# Nanobody mutations against a Xanthomonadaceae methylated-DNA--protein-cysteine methyltransferase

Target sequence: MDSADEAKVWKVIRAIPAGTVLGYGEVGRLAGFPKRARWVAKLLASKTPAGLPWHRVLRSDGKIAFAEGSSGYERQLAALKKEGVEVRNGRVLKKRVVTEDEHLWGPPV

Starting nanobody (VHH): QLQLVESGGGLVQAGGSMRLSCAASRNIFIYLMGWHRQAPGKQRELVAKILLYATYYADSVKGRFTISRDNTKNTVYLQMNSLKVEDTAVYYCFARRMGRTEPYWGQGTQVTVSS

A model of the two together, with the target as the first chain:
């Protein structure tokens, strides 16, 4: 995986609308790298371009990956709340975590 | 408002190739773009779609059709190879912005595959 591959991940994350969240695996899939959730998570943990909406990416089950009480957790929580995303017990509500094929990939009627 | 204009349809012999184009009135990078088709007497079906760097193909066309896009021309293509009579249909381009539910459709272009 090289810098051109990483750039695709950044473009996908920048495309996530405010108020929507994606899992690491879905970000990978939309970047052209299916089954690479761990790589995407590691990439975000090691480097993040300035202004990237990294707070819109979390676990597919909706859990914030940072430990509760950590500065990372509090920053992600605050950013999500600012965009109207509700977080309960360290989790984003299901309807905000996964953009089902109907929402992202589903055919128009 | 996003406008879509299809072109490239027509008559082709079985085993032949054809490329459909869908020109959009604005930048399409953040749009889910794709193609449906409707054969006479059949329901409309998804053929292929593309969002960001991900693609999807219906099983009936996998390996024969390729969806691609050129963001500098705001155009999506469907390259159709090894065409079969059963590929005969009106092909519709569609678009939907990520995070929105309202779809946009083109007018349709007829593809007729003769034996």
């Amino acid at each position: 995986m090289d810098s051109a591959d990483e750039a695709k991940v950044w473009k996908v994350i920048r495309a996530i609308p405010a108020g929507t969240v994606l899992g690491y695996g879905e970000v990978g899939r939309l970047a052209g790298f299916p089954k690479r959730a761990r790589w995407v998570a590691k990439l975000l943990a090691s480097k993040t371009p300035a202004g990237l909406p990294w707070h819109r990416v979390l676990r597919s089950d909706g859990k914030i990956a940072f430990a509760e009480g950590s500065s990372g957790y509090e920053r992600q929580l605050a950013a999500l709340k600012k965009e109207g995303v509700e977080v309960r017990n360290g989790r984003v509500l299901k309807k905000r975590v996964v953009t089902e094929d109907e929402h992202l990939w589903g055919p128009p009627v | 408002q996003l406008q879509l204009v299809e072109s490239g349809g027509g008559l082709v012999q079985a085993g032949g190739s054809m490329r459909l184009s869908c020109a959009a009135s604005r930048n399409i990078f953040i749009y889910l773009m794709g193609w449906h088709r409707q054969a006479p007497g059949k329901q409309r079906e998804l053929v292929a779609k593309i969002l960001l760097y991900a693609t999807y193909y219906a099983d009936s066309v996998k390996g024969r059709f390729t969806i691609s896009r050129d963001n500098t021309k705001n155009t999506v293509y469907l390259q159709m190879n090894s065409l079969k009579v059963e590929d005969t249909a009106v092909y519709y381009c569609f678009a939907r912005r990520m995070g929105r539910t309202e779809p946009y459709w083109g007018q349709g272009t007829q593809v007729t595959v003769s034996s």

The site on this methyltransferase comprised an N-terminal region, running from Lys8 through the Pro17 loop to Gly32, and a C-terminal stretch from Leu104 to Val109. All structures and binding effects below were computed, and experiments might show otherwise.

In the starting model, the nanobody's CDR2 lay against target Leu30 and Trp105 and the helix bearing Lys8 to Ala15, with CDR1 and CDR3 adding contacts. Each mutant was compared with the parent sequence, meaning the best design at that point. Numbering is sequential along each chain and follows no antibody scheme.

## Leu51 to Ile and Thr101 to Arg

This pair was predicted to leave binding about the same, and the parent sequence stayed. Binder Leu51 in CDR2 had rested against target Leu30, Leu104 and Trp105, and Ile kept all but Leu104. In CDR3, Thr101 had no lasting contact, and Arg only grazed target Pro107. Target Trp105 traded packing with binder Lys49 and Ala54 for Arg96 and Met98. A similar hydrophobe and a peripheral change plausibly altered little overall.

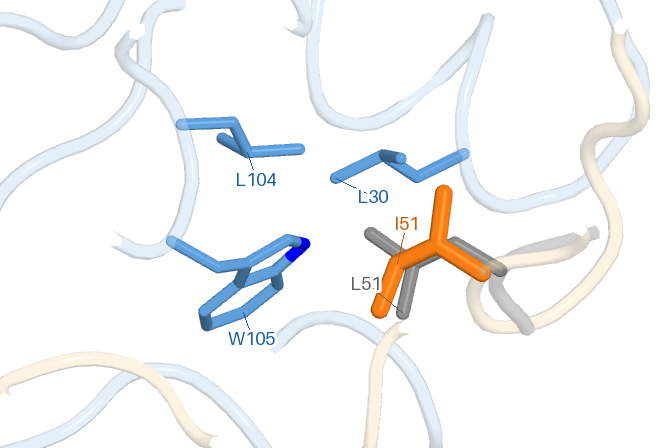
Binder Leu51 to Ile, with the old side chain in gray, the new one in orange, and target Leu30, Leu104 and Trp105 in blue. These views use one predicted model apiece and draw its polar contacts as dashes; some don't hold up in repeat predictions, and the text doesn't count them.

## Tyr53 to Lys and Met98 to Ile

The predicted effect was strongly negative. Binder Tyr53 in CDR2 had contacted target Lys8, Lys11 and Ala31 and shared a backbone hydrogen bond with Leu30. Binder Met98 in CDR3 had touched target Ala15, Pro17 and Leu104. The mutant could not be placed reliably, so there were no new contacts to read. A lysine beside target lysines may have been repelled, but either mutation could have been responsible.

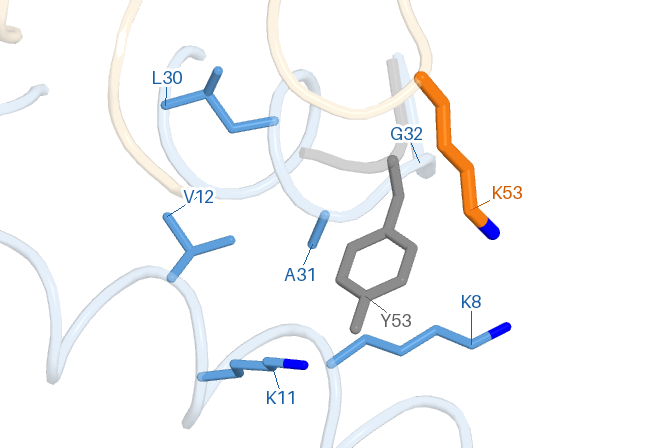
Binder Tyr53 to Lys near target Lys8, Lys11, Leu30 and Ala31.

## Tyr53 to Gln

On its own, this mutation was expected to hurt badly, and again no dependable binding geometry emerged. Glutamine is neutral, so charge repulsion could not explain this loss. More likely, the broad tyrosine ring was needed to cover target Ala31 and the aliphatic stems of Lys8 and Lys11.

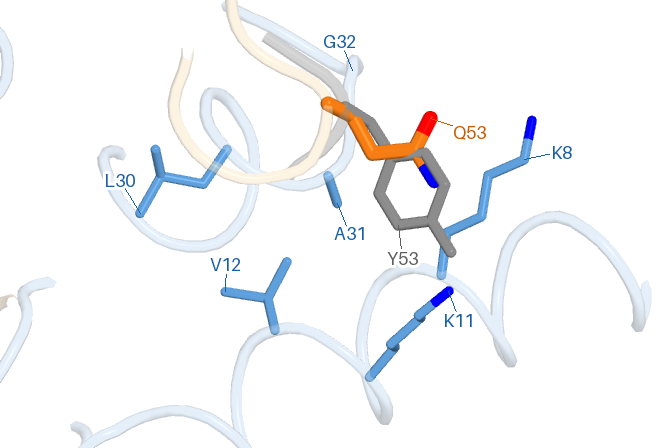
Binder Tyr53 to Gln beside target Lys8, Lys11, Leu30 and Ala31.

## Leu32 to Gln

This CDR1 mutation was predicted to stabilize the complex, and it entered the parent sequence. Leucine had simply leaned on target Trp105. Glutamine kept that contact and added a hydrogen bond to the tryptophan's backbone, which a hydrocarbon side chain cannot make and which probably explained the benefit.

Nearby, binder Arg96 gained packing and a backbone hydrogen bond with target Pro107, and binder Phe94 reached target Val109. Binder Leu51 and Met98 both let go of target Leu104.

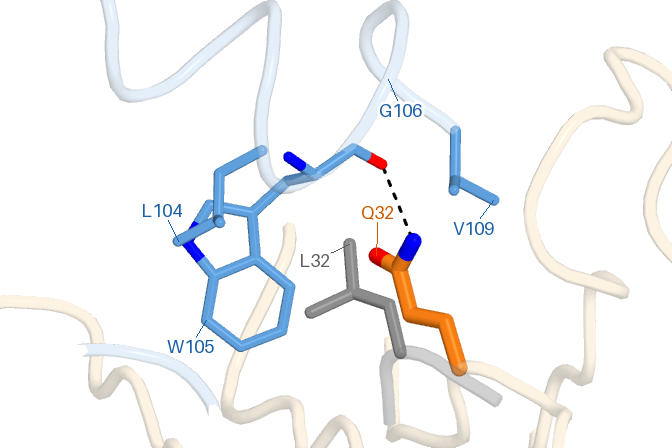
Binder Leu32 to Gln with target Leu104, Trp105, Gly106 and Val109.

## Met98 to Gly

Removing this side chain was predicted to destabilize the complex severely. In the parent sequence, methionine lay across target Ala15 and Pro17, whereas the mutant had no trustworthy placement. Glycine offers almost nothing to such a nonpolar patch, and it may also have loosened CDR3.

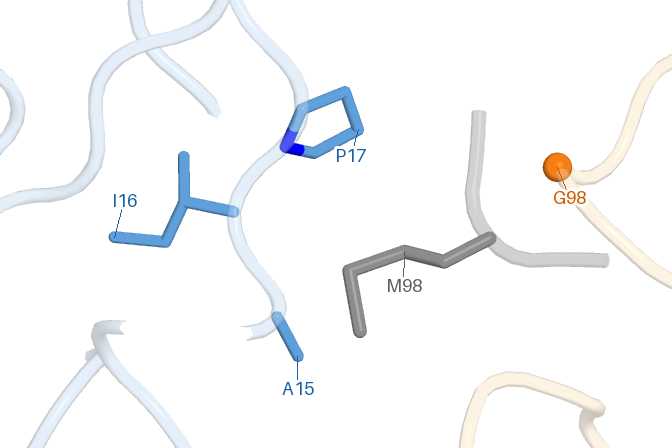
Binder Met98 to Gly next to target Ala15, Ile16 and Pro17.

## Gln32 to Leu and Ala54 to Val

Together these were expected to hurt, so the parent sequence was retained. Binder Leu32 still touched target Trp105 but lost the hydrogen bond to its backbone. In CDR2, Val54 met target Leu30 and Trp105, just as alanine had. The missing bond was the likelier cause, since Leu32 had already compared unfavorably with Gln as a single change. This mutant did not isolate the valine's effect.

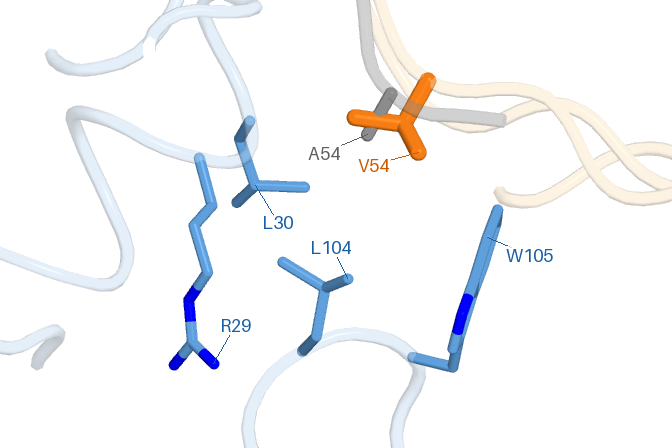
Binder Ala54 to Val with target Arg29, Leu30, Leu104 and Trp105.

## Leu52 to Pro

Here the predicted effect was large and negative. Binder Leu52 in CDR2 had fitted against target Val12, Ala15 and Leu30. Proline retained only Leu30, and the nanobody sat differently on the target. Its short ring probably could not span this hydrophobic patch, and its restricted backbone may have distorted the loop.

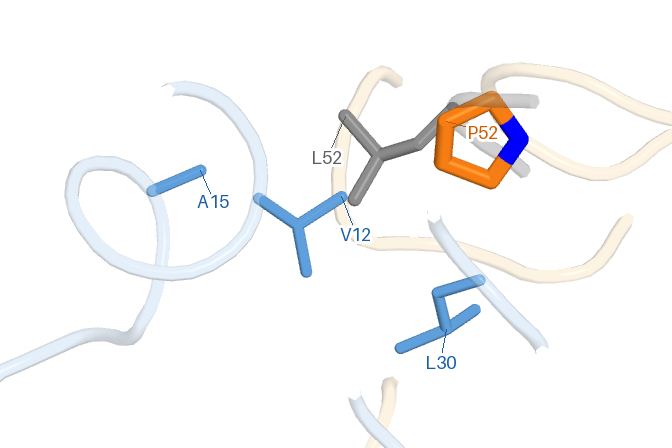
Binder Leu52 to Pro facing target Val12, Ala15 and Leu30.

## Leu52 to Val and Arg96 to Phe

This mutant was expected to hurt binding greatly, and it yielded no reliable arrangement of the complex. Valine has less reach than leucine toward target Val12, Ala15 and Leu30. In CDR3, a phenylalanine side chain cannot donate hydrogen bonds like those Arg96 had made to the backbone of target Trp105 and Pro107. Either loss, or both, could have mattered.

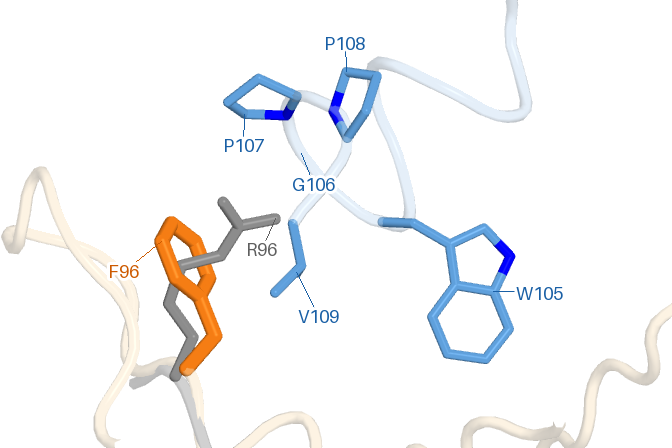
Binder Arg96 to Phe, overlaid on the parent's pose, with target Trp105 through Val109.

## Leu52 to Lys

Lysine was predicted to be strongly destabilizing, with no convincing bound position. It is long enough to replace leucine, but it would bring a charge onto target Val12, Ala15 and Leu30. Taken with the proline result, this suggested that position 52 needed both reach and nonpolar character.

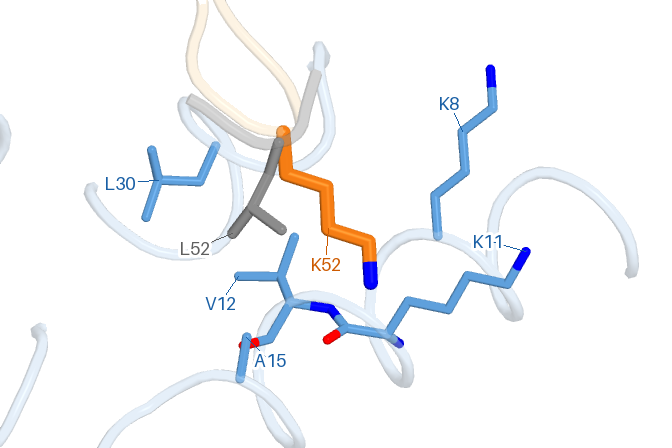
Binder Leu52 to Lys, overlaid on the parent's pose, near target Val12, Ala15 and Leu30.

## Ile30 to Gly and Arg97 to Leu

The predicted effect was positive, and both mutations were carried forward. Binder Ile30 in CDR1 had rested on target Ala15, which glycine only brushed. Neither Arg nor Leu at CDR3 position 97 made a persistent contact.

The gains appeared in their neighbors: binder Phe29 reached target Arg14 and Ala15, and binder Met98 reached target Ile16. The loops may have settled more closely onto the target, though neither mutation could be credited separately.

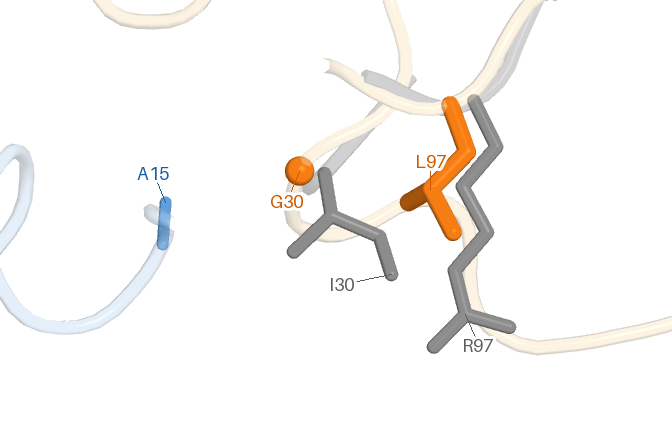
Binder Ile30 to Gly and Arg97 to Leu with target Ala15.

## Arg100 to Lys

This CDR3 swap was predicted to be roughly neutral and was not kept. Arginine had only skimmed target Pro107, and lysine held no consistent contact. With the charge preserved, there was apparently little to gain or lose.

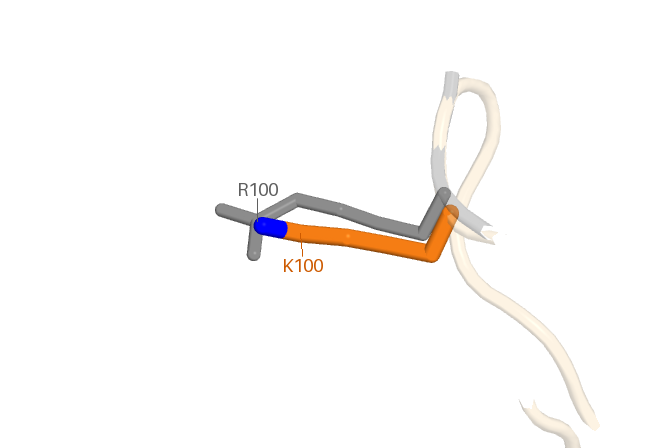
Binder Arg100 to Lys, with no target residue close enough to draw.

## Ala54 to Val

With Gln32 in place, this mutation was expected to help, and it joined the parent sequence. Valine touched the same target residues as alanine, Leu30 and Trp105, and its extra methyl groups probably filled the space better. Binder Tyr53 gained packing against target Val12 and Leu30, and binder Leu97 reached target Pro17. Contacts from binder His36 to target Val109 and from binder Arg96 to target Gly106 dropped away.

This supported the reading that losing Gln32 had harmed the earlier double mutant. A useful mutation can be hidden by its partner.

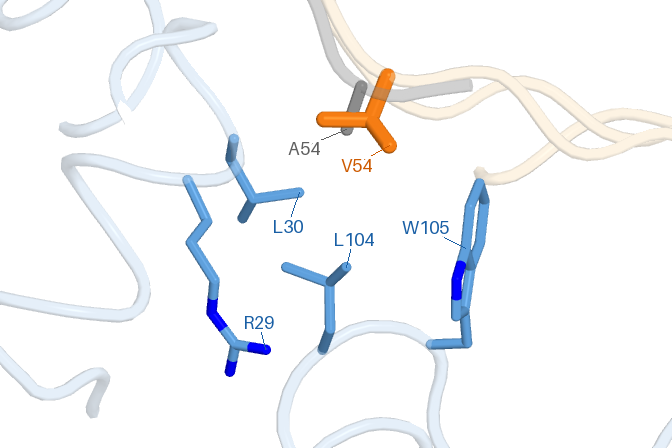
Binder Ala54 to Val beside target Arg29, Leu30, Leu104 and Trp105.

## Leu51 to Arg

Arginine was predicted to destabilize the complex considerably. It still contacted target Leu30 and Trp105 and even added a hydrogen bond to the Leu104 backbone. Elsewhere, binder Val54 gained target Leu104, binder Met98 exchanged target Ala15 for Thr20, and binder Phe29 lost target Arg14.

The contacts alone did not explain so large a drop. One possibility was the cost of burying a charge between hydrophobic residues, where isoleucine had earlier seemed tolerated.

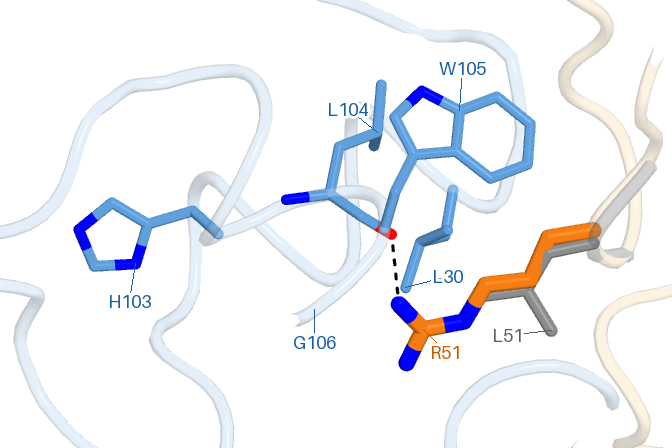
Binder Leu51 to Arg among target Leu30, Leu104 and Trp105.

## Lys49 to Val and Tyr53 to Arg

These CDR2 mutations had a strongly negative predicted effect. Binder Lys49 had lain against target Trp105, while valine only grazed His103, Leu104 and Gly106. Binder Arg53 kept target Lys8 and Ala31 but lost Lys11, Val12 and Leu30, including the backbone bond, and put its positive charge near Lys8.

The nanobody shifted, with its Gln32 and Leu51 leaving target Trp105 for His103. The result fitted the other Tyr53 replacements, although Val49 may have contributed.

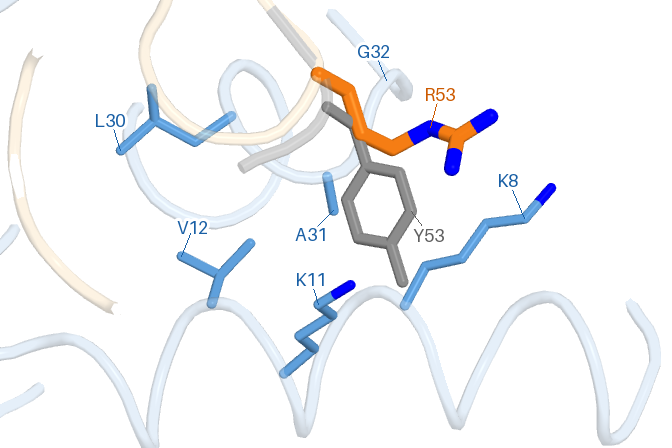
Binder Tyr53 to Arg with target Lys8, Lys11, Val12, Leu30 and Ala31.

## Met98 to Leu

Predicted binding hardly changed, so methionine stayed. It had covered target Ala15, Ile16, Pro17 and Leu22. Leucine kept Ile16 and Pro17, while binder Arg100 gained a hydrogen bond to target Thr20. Unlike glycine, leucine seemingly supplied enough hydrophobic bulk.

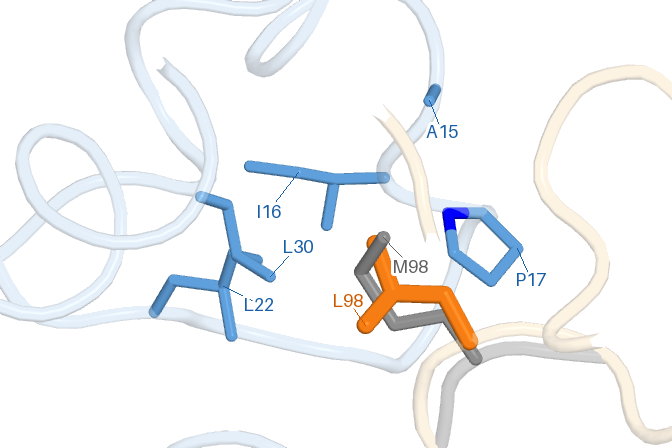
Binder Met98 to Leu near target Ala15, Ile16, Pro17 and Leu22.

## Phe29 to Tyr

This CDR1 mutation was expected neither to help nor to hurt appreciably, and it was left out. Both rings lay against target Arg14 and Ala15. Tyrosine replaced packing against target Lys11 with a hydrogen bond to its backbone, apparently an even trade.

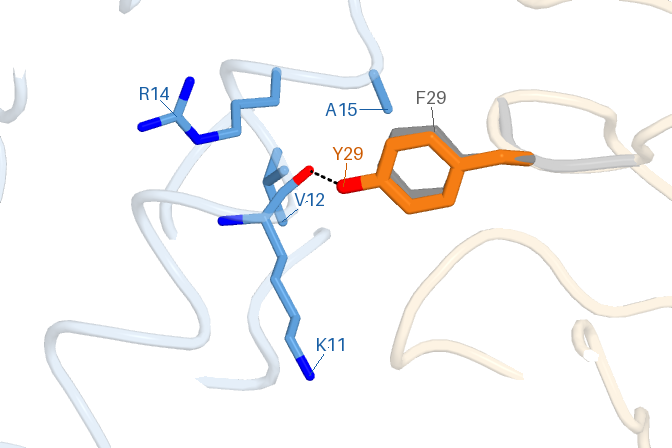
Binder Phe29 to Tyr alongside target Lys11, Val12, Arg14 and Ala15.

## The best design and what the target wants

Top-ranked sequence: QLQLVESGGGLVQAGGSMRLSCAASRNIFGYQMGWHRQAPGKQRELVAKILLYVTYYADSVKGRFTISRDNTKNTVYLQMNSLKVEDTAVYYCFARLMGRTEPYWGQGTQVTVSS

This design carried Leu32 to Gln, Ile30 to Gly, Arg97 to Leu and Ala54 to Val. Their combined predicted effect was strongly positive relative to the start, and the interface was modeled with confidence.

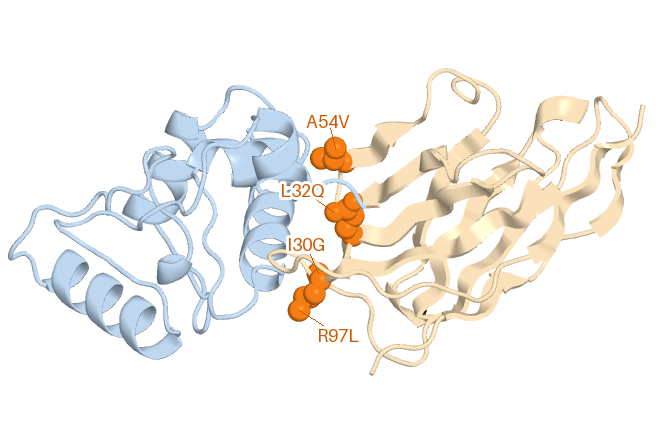
The final complex, with the target in pale blue, the binder in pale orange and side chains that differ from the start as orange spheres.

The predictions favored a hydrophobic CDR2 around target Leu30. That meant binder Leu52 reaching target Val12 and Ala15, the ring of binder Tyr53 along target Lys8 and Lys11, and binder Leu51 (or perhaps Ile) and Val54 against target Trp105. In CDR3, position 98 did best with a sizeable nonpolar side chain, Met or Leu, over target Ile16 and Pro17. Either Phe or Tyr served at binder position 29.

Polar groups were favored along the target's C-terminal backbone, where binder Gln32 bonded to Trp105. Binder Arg96 bonded to target Trp105 and Pro107, though it was never changed alone. The predictions argued against positive charge at binder positions 51 to 53, proline at 52, losing the ring at 53 and removing the side chain at 98.